# Editing an antibody Fv against photosystem II extrinsic protein U

The target is photosystem II extrinsic protein U from Picosynechococcus sp.

Target sequence: ERVNPADKVLESEYGKKIDLNNASVRLFRELRGFYPTLAKRIIENAPYDSVEDVLNIPDLSEKQLARLEENLERFTVTPPADVFIDGDQRLNTGDY

Starting Fv, numbered sequentially along each chain: VH: QITLKESGPTLVKPTQTLTLTCTVSGFSLTEFKVHWIRQPPGKALEWLGVIWKLGFINYNAAFMSRLTITKDNSKNQVVLTMNNMDPVDTATYYCARPADGRFALFYWGQGTLVTVSS VL: DIQMTQSPSSLSASVGDRVTITCKASQDIYNDLAWYQQKPGKAPKLLIYDASNRATGVPDRFSGSGYGTDFTFTISSLQPEDIATYFCQQYYISPSTFGQGTKLEIK

Predicted structure:
Amino acid sequence: ERVNPADKVLESEYGKKIDLNNASVRLFRELRGFYPTLAKRIIENAPYDSVEDVLNIPDLSEKQLARLEENLERFTVTPPADVFIDGDQRLNTGDY
Amino acid sequence: QITLKESGPTLVKPTQTLTLTCTVSGFSLTEFKVHWIRQPPGKALEWLGVIWKLGFINYNAAFMSRLTITKDNSKNQVVLTMNNMDPVDTATYYCARPADGRFALFYWGQGTLVTVSS
Amino acid sequence: DIQMTQSPSSLSASVGDRVTITCKASQDIYNDLAWYQQKPGKAPKLLIYDASNRATGVPDRFSGSGYGTDFTFTISSLQPEDIATYFCQQYYISPSTFGQGTKLEIK
Repeated sequence: ERVNPADKVLESEYGKKIDLNNASVRLFRELRGFYPTLAKRIIENAPYDSVEDVLNIPDLSEKQLARLEENLERFTVTPPADVFIDGDQRLNTGDY
Repeated sequence: QITLKESGPTLVKPTQTLTLTCTVSGFSLTEFKVHWIRQPPGKALEWLGVIWKLGFINYNAAFMSRLTITKDNSKNQVVLTMNNMDPVDTATYYCARPADGRFALFYWGQGTLVTVSS
Repeated sequence: DIQMTQSPSSLSASVGDRVTITCKASQDIYNDLAWYQQKPGKAPKLLIYDASNRATGVPDRFSGSGYGTDFTFTISSLQPEDIATYFCQQYYISPSTFGQGTKLEIK
């Protein structure tokens, strides 16, 4: 079984916070109402300079914006890993 | 006893800037978003915008070039500023808040009529 | 922007009648729809939220149904105090938009 590198990076930083720039889409299953649609929008609009920049994703519904605002303390941002620039590993939902 | 109350001028001349204050009581602006809505006489309600708990703002694009919404959490005030008023902007202006955990607007201020005329 | 089209624009009915008002969204809003009552000189009062749930304090003669684009508001037995204008509102996506209203009168 393959471990997604984004999952390793998240677990090594800030405890259990979800890294908006590096986490795989599967980690957003922990947050009610995020997976799969809002999580994909978060990943598609990366990178972010601060956690609050996630609120600037265009064309979100009022419910999606509320879910982001309510969960800001669950997020962190770190510099994007080079491996995510070269592929779609963040959106991989298989193997686990 | 959750309340919202709009205050400000009732008469404004064309081209002037309107400033309205929504003063809230019974809840914290750090916990609830507040909307601005207006209603021209005899016409449908028009949503102007919302300021979220953490200060993020959605504006109605139709008004965005001349509309600013701000708040002061410590004063329990949400402020609407609209530049370059025109007679078509004559309306009753409301601030409103959803119920806890909801999106529909349960709590409304009484509204303030703003007339724009020479 | 999502256009909300309300029908009819006005309605006259007798006490005890069943009254039905419809609202159609120009695109899917799921169940993110509210119904409001507004009496002259007063702020709107929320009656129905999320298409079908009565707000606190609203009599059970008021009901709503629908999902997607087509929504219905019903007063099961019209009372004299129900004279008002009724509006739908979508709050699925900004800008939130309102129907043009239905003026309800008693014969």

All structures and binding outcomes here are computed predictions, not measurements.

## VH K33R + VL L33V

The first mutant makes VH K33R + VL L33V, and computed binding goes down. Both edits are conservative, keeping a positive charge in CDR-H1 and a hydrophobic residue in CDR-L1. Neither the start nor the mutant has a reliable placement on the target, so contacts cannot explain the drop.

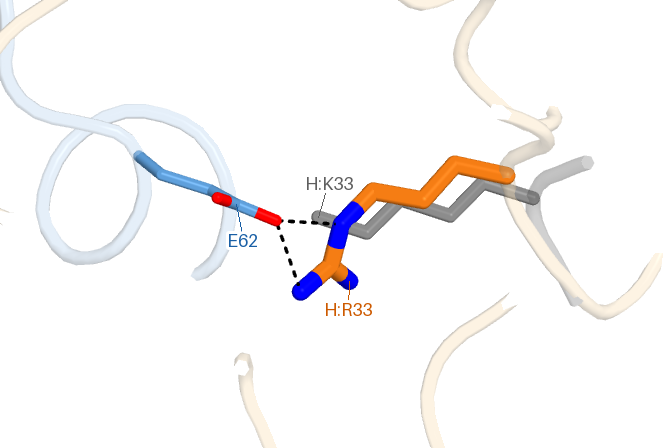
VH K33R beside target E62, with the old side chain gray, the new one orange and the target blue. Here and below, any dashes link polar atoms that lie close in one sampled model; a bond that most other predictions lack is treated as absent in the text.

## VH N58M + VL Y92L

With VH N58M + VL Y92L, the predicted effect is negative. A polar amide in CDR-H2 becomes a flexible hydrophobic chain, and CDR-L3 loses an aromatic ring. The binding position stays uncertain, leaving the cause open.

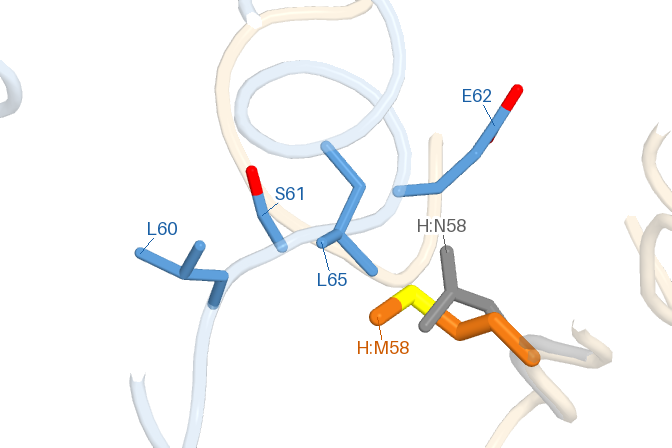
VH N58M with target L60, S61, E62 and L65, the old binder overlaid on the new pose.

## VH F32Y + VL D32N

VH F32Y + VL D32N is inferior to the start by the score. It adds a hydroxyl to CDR-H1 and removes a negative charge from CDR-L1. Again there are no trustworthy contacts to compare.

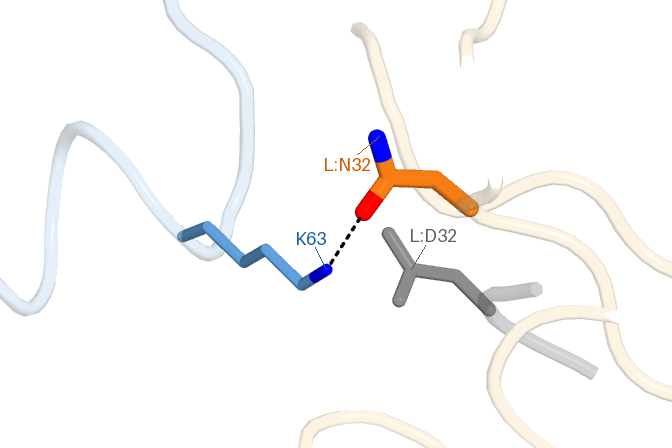
VL D32N shown with target K63.

## VH W52L + VL Y92L

VH W52L + VL Y92L is predicted to weaken binding. Leucine replaces a larger aromatic residue in both CDR-H2 and CDR-L3, and no dependable pose emerges to explain the result. The start remains the running best.

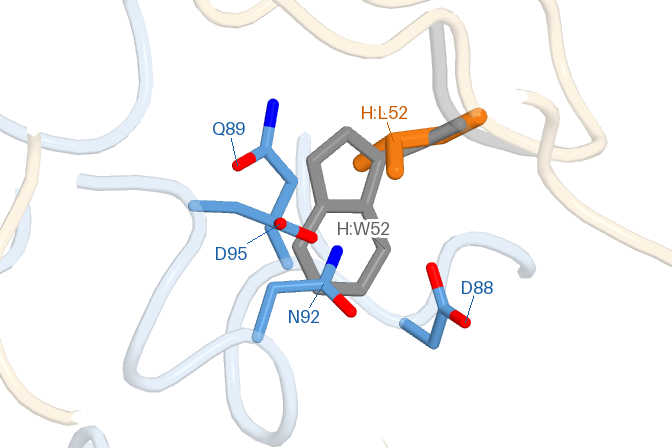
VH W52L with target D88, Q89, N92 and D95, the old binder overlaid on the new pose.

## VH L54S + VL L33V

With VH L54S + VL L33V, computed binding goes up sharply. The previously unsettled Fv now takes a defined position. In CDR-H2, VH S54 rests against E69 on a target helix and hydrogen-bonds to it, with the backbone also taking part. VL V33 makes no consistent target contact.

A small hydroxyl-bearing side chain plausibly suits a glutamate better than a greasy leucine does, although this mutant alone cannot separate the edits. Both are carried into the new running best.

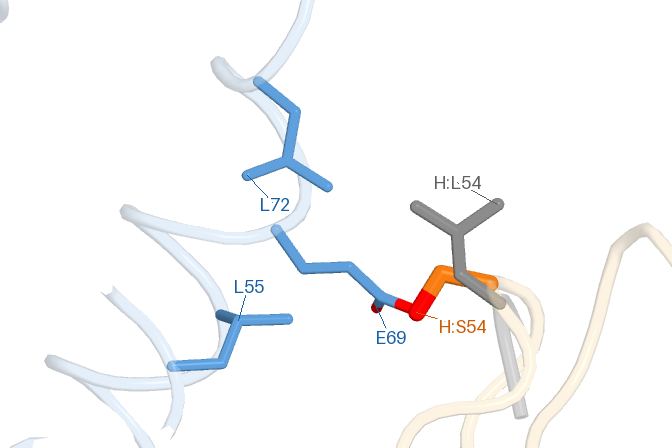
VH L54S among target L55, E69 and L72.

## VH W52Y + VH F56L

The modelled interface deteriorates badly with VH W52Y + VH F56L. In the running best, VH W52 lies across target L65, A66 and E69, while VH F56 leans on target L55. Shrinking both CDR-H2 residues leaves the Fv without a reliable pose. Lost hydrophobic coverage is a likely reason, but either edit could be responsible.

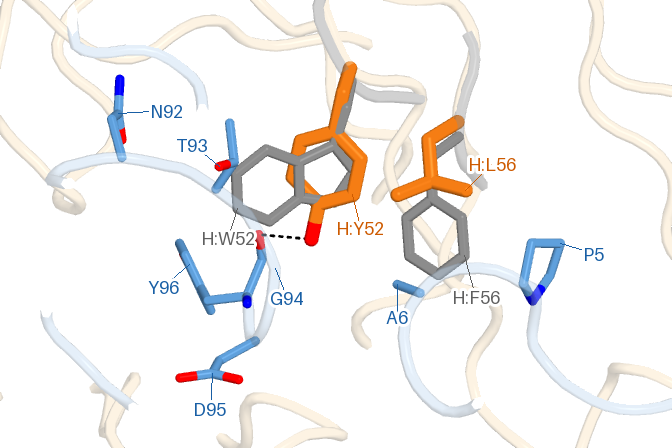
VH W52Y + VH F56L with target P5, A6 and N92 through Y96, the old binder overlaid on the new pose.

## VL V33L + VL S94A

VL V33L + VL S94A leaves computed binding about the same. VL position 33 has no persistent contact with either side chain. In CDR-L3, VL S94 hydrogen-bonds to target E62, whereas alanine only grazes it. A backbone hydrogen bond between VH K53 and target E69 also disappears.

These bonds seem dispensable here. Because the earlier gain survives the return of VL L33, it probably comes from VH L54S. The running best is unchanged.

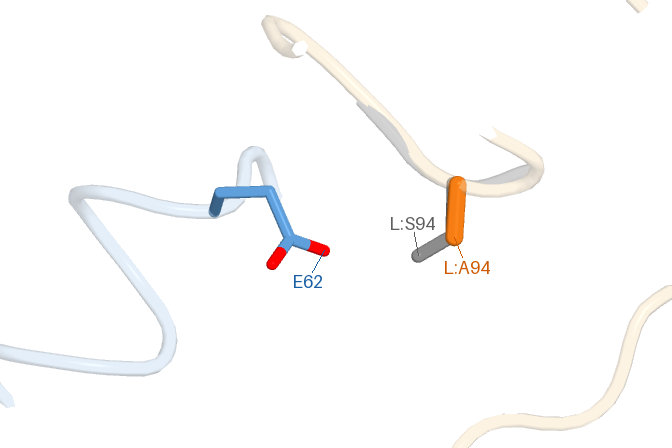
VL S94A next to target E62.

## VH N58Q

The single edit VH N58Q is slightly superior by the score. The asparagine in CDR-H2 just brushes target E62. Glutamine keeps the amide but is one methylene longer, and it brushes target L65 as well. That extra reach may account for the small gain, and the edit joins the running best.

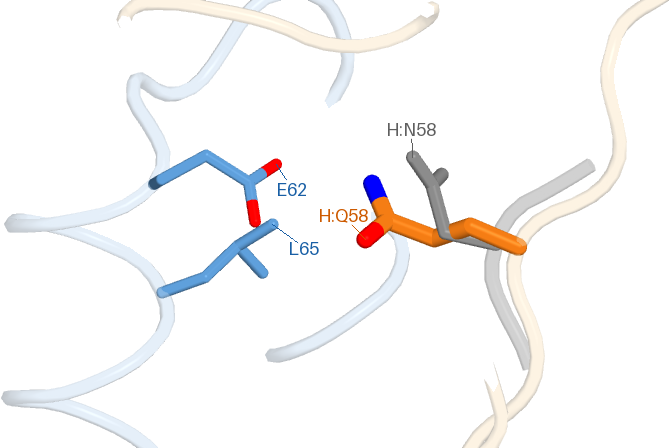
VH N58Q alongside target E62 and L65.

## VH K33R + VH R102Q

VH K33R + VH R102Q is predicted to strengthen binding, and both edits are kept. Arginine at VH 33 preserves the salt bridge that lysine makes with target E62. VH 102, in CDR-H3, has no stable contact before or after. Elsewhere, VH W52 gains packing against target E62, and VL S94 loses its hydrogen bond to that residue.

Arginine's broad, flat charged group may hold the glutamate in a more favorable position, but removing a charge from CDR-H3 could also matter. VH K33R was part of the unsuccessful first mutant too, so any benefit seems to depend on the accompanying edits.

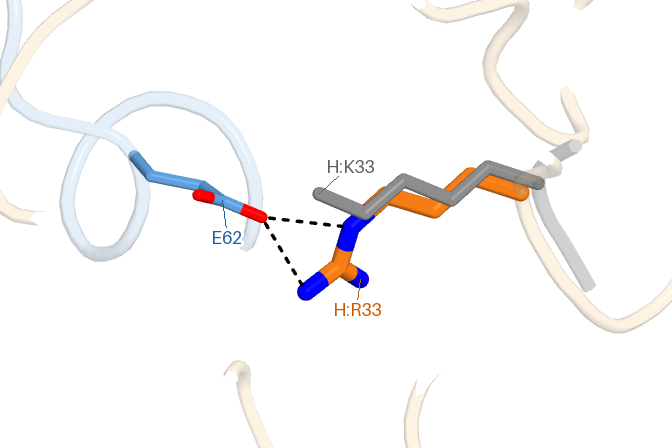
VH K33R shown with target E62.

## VH E31D + VH F106H

For VH E31D + VH F106H, the predicted effect is roughly neutral. An acid shortens in CDR-H1 and a ring becomes more polar in CDR-H3, but neither position steadily engages the target in either form, which may explain the tolerance. VL D32 picks up packing against target K63 without a clear benefit. Neither edit is kept.

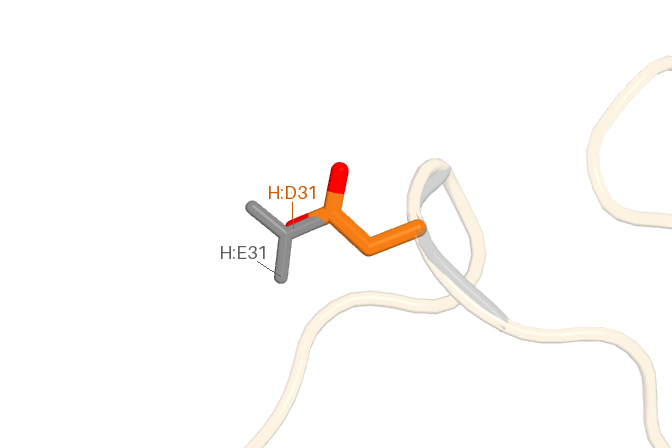
VH E31D, with no target residue near enough to draw.

## VH W52Y + VH Q58W

Computed binding goes down steeply with VH W52Y + VH Q58W. In the running best, VH W52 spans target E62, L65, A66 and E69, and VH Q58 now sits against target L65. The mutant cannot be placed with confidence.

Tyrosine may cover too little of the helix, or tryptophan may be too bulky at VH 58. Both mutants containing VH W52Y fare badly, though neither tests it alone.

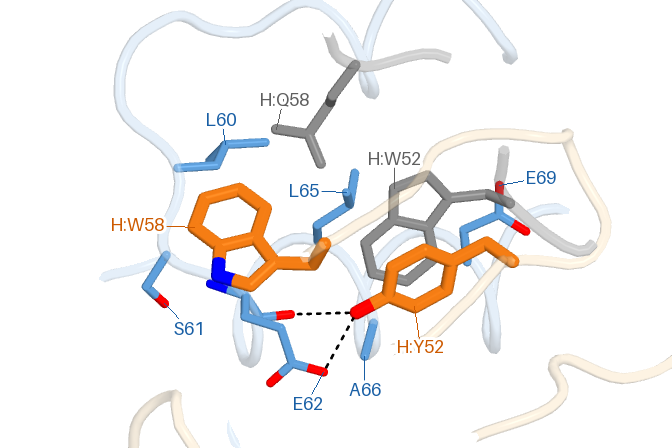
VH W52Y + VH Q58W with target L60, S61, E62, L65, A66 and E69.

## VH Q58I + VH F103R

VH Q58I + VH F103R is far inferior to the running best by the score. Beforehand, VH Q58 contacts target L65, and VH F103 in CDR-H3 nestles against target E62, K63 and A66. Afterwards, no convincing pose remains.

Arginine would replace a nonpolar ring with a positive charge close to target K63, a plausible mismatch. The branched isoleucine may also fit poorly.

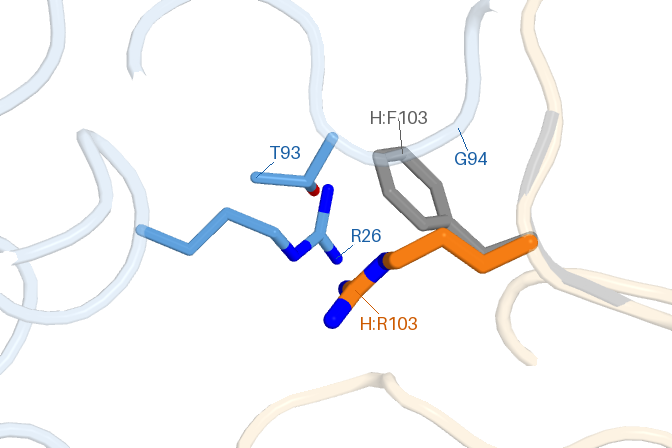
VH F103R with target R26, T93 and G94, the old binder overlaid on the new pose.

## VH W52M + VH F103E

The predicted effect of VH W52M + VH F103E is strongly negative. The two original rings both cover target E62 and A66, and replacing them leaves the binding position unresolved. Methionine lacks tryptophan's broad face, and glutamate could be repelled by target E62. Either or both may drive the loss.

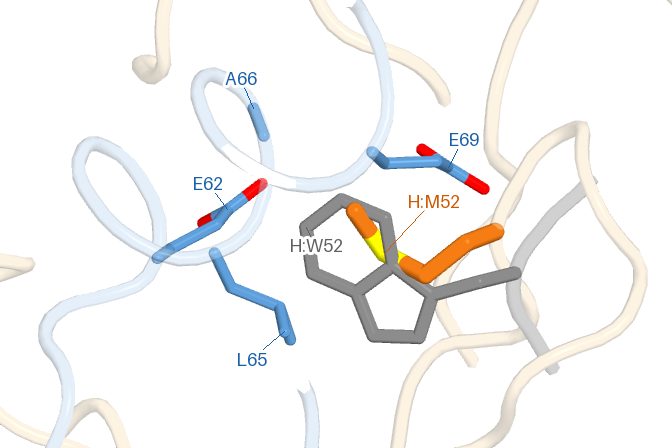
VH W52M among target E62, L65, A66 and E69.

## VH R33N + VL I93Y

With VH R33N + VL I93Y, the modelled interface deteriorates severely. In the running best, VH R33 pairs with target E62, while VL I93 in CDR-L3 rests on target loop residues D59 and L60. The mutant has no dependable pose. Short, neutral asparagine cannot form the salt bridge, and tyrosine may crowd the loop, but their separate effects are unknown.

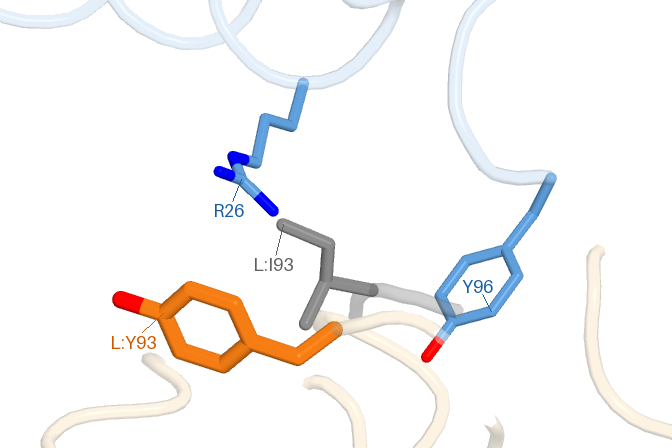
VL I93Y with target R26 and Y96, the old binder overlaid on the new pose.

## VH K33R + VH L54S + VH N58Q + VH R102Q + VL L33V

The best design overall carries these five edits. Its computed binding is far better than the start's, and its interface is predicted with moderate confidence.

Final sequence: VH: QITLKESGPTLVKPTQTLTLTCTVSGFSLTEFRVHWIRQPPGKALEWLGVIWKSGFIQYNAAFMSRLTITKDNSKNQVVLTMNNMDPVDTATYYCARPADGQFALFYWGQGTLVTVSS VL: DIQMTQSPSSLSASVGDRVTITCKASQDIYNDVAWYQQKPGKAPKLLIYDASNRATGVPDRFSGSGYGTDFTFTISSLQPEDIATYFCQQYYISPSTFGQGTKLEIK

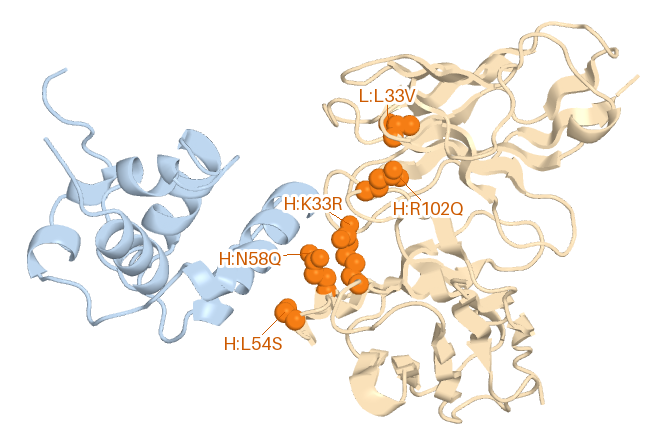
The whole final complex, with the target pale blue, the binder pale orange and side chains that differ from the start as orange spheres.

## What this target wants from a binder

The predictions favor polar partners for two glutamates on the target's helical surface. Target E69 suits a small hydrogen-bonding residue, serine at VH 54, supported by a backbone hydrogen bond with VH K53. Target E62 takes a positive side chain at VH 33 and a backbone-to-backbone hydrogen bond with VL Y92. Next to it, target K63 forms a salt bridge with the acidic VL D32.

Around these contacts, the models favor aromatic cover: VH W52 and VH F103 over the helical stretch from target E62 to E69, and VH F56 against target L55 and L65. Glutamine at VH 58 also reaches target L65, while VL Y92 and VL I93 cover the target loop from D59 to S61.

The predictions argue against shrinking the VH aromatics, putting a charge at VH 103, restoring leucine at VH 54, neutralizing VH 33, and using bulkier or branched replacements at VH 58 or a large ring at VL 93. Each warning rests on paired edits, so it is firmer for the combination than for any single position.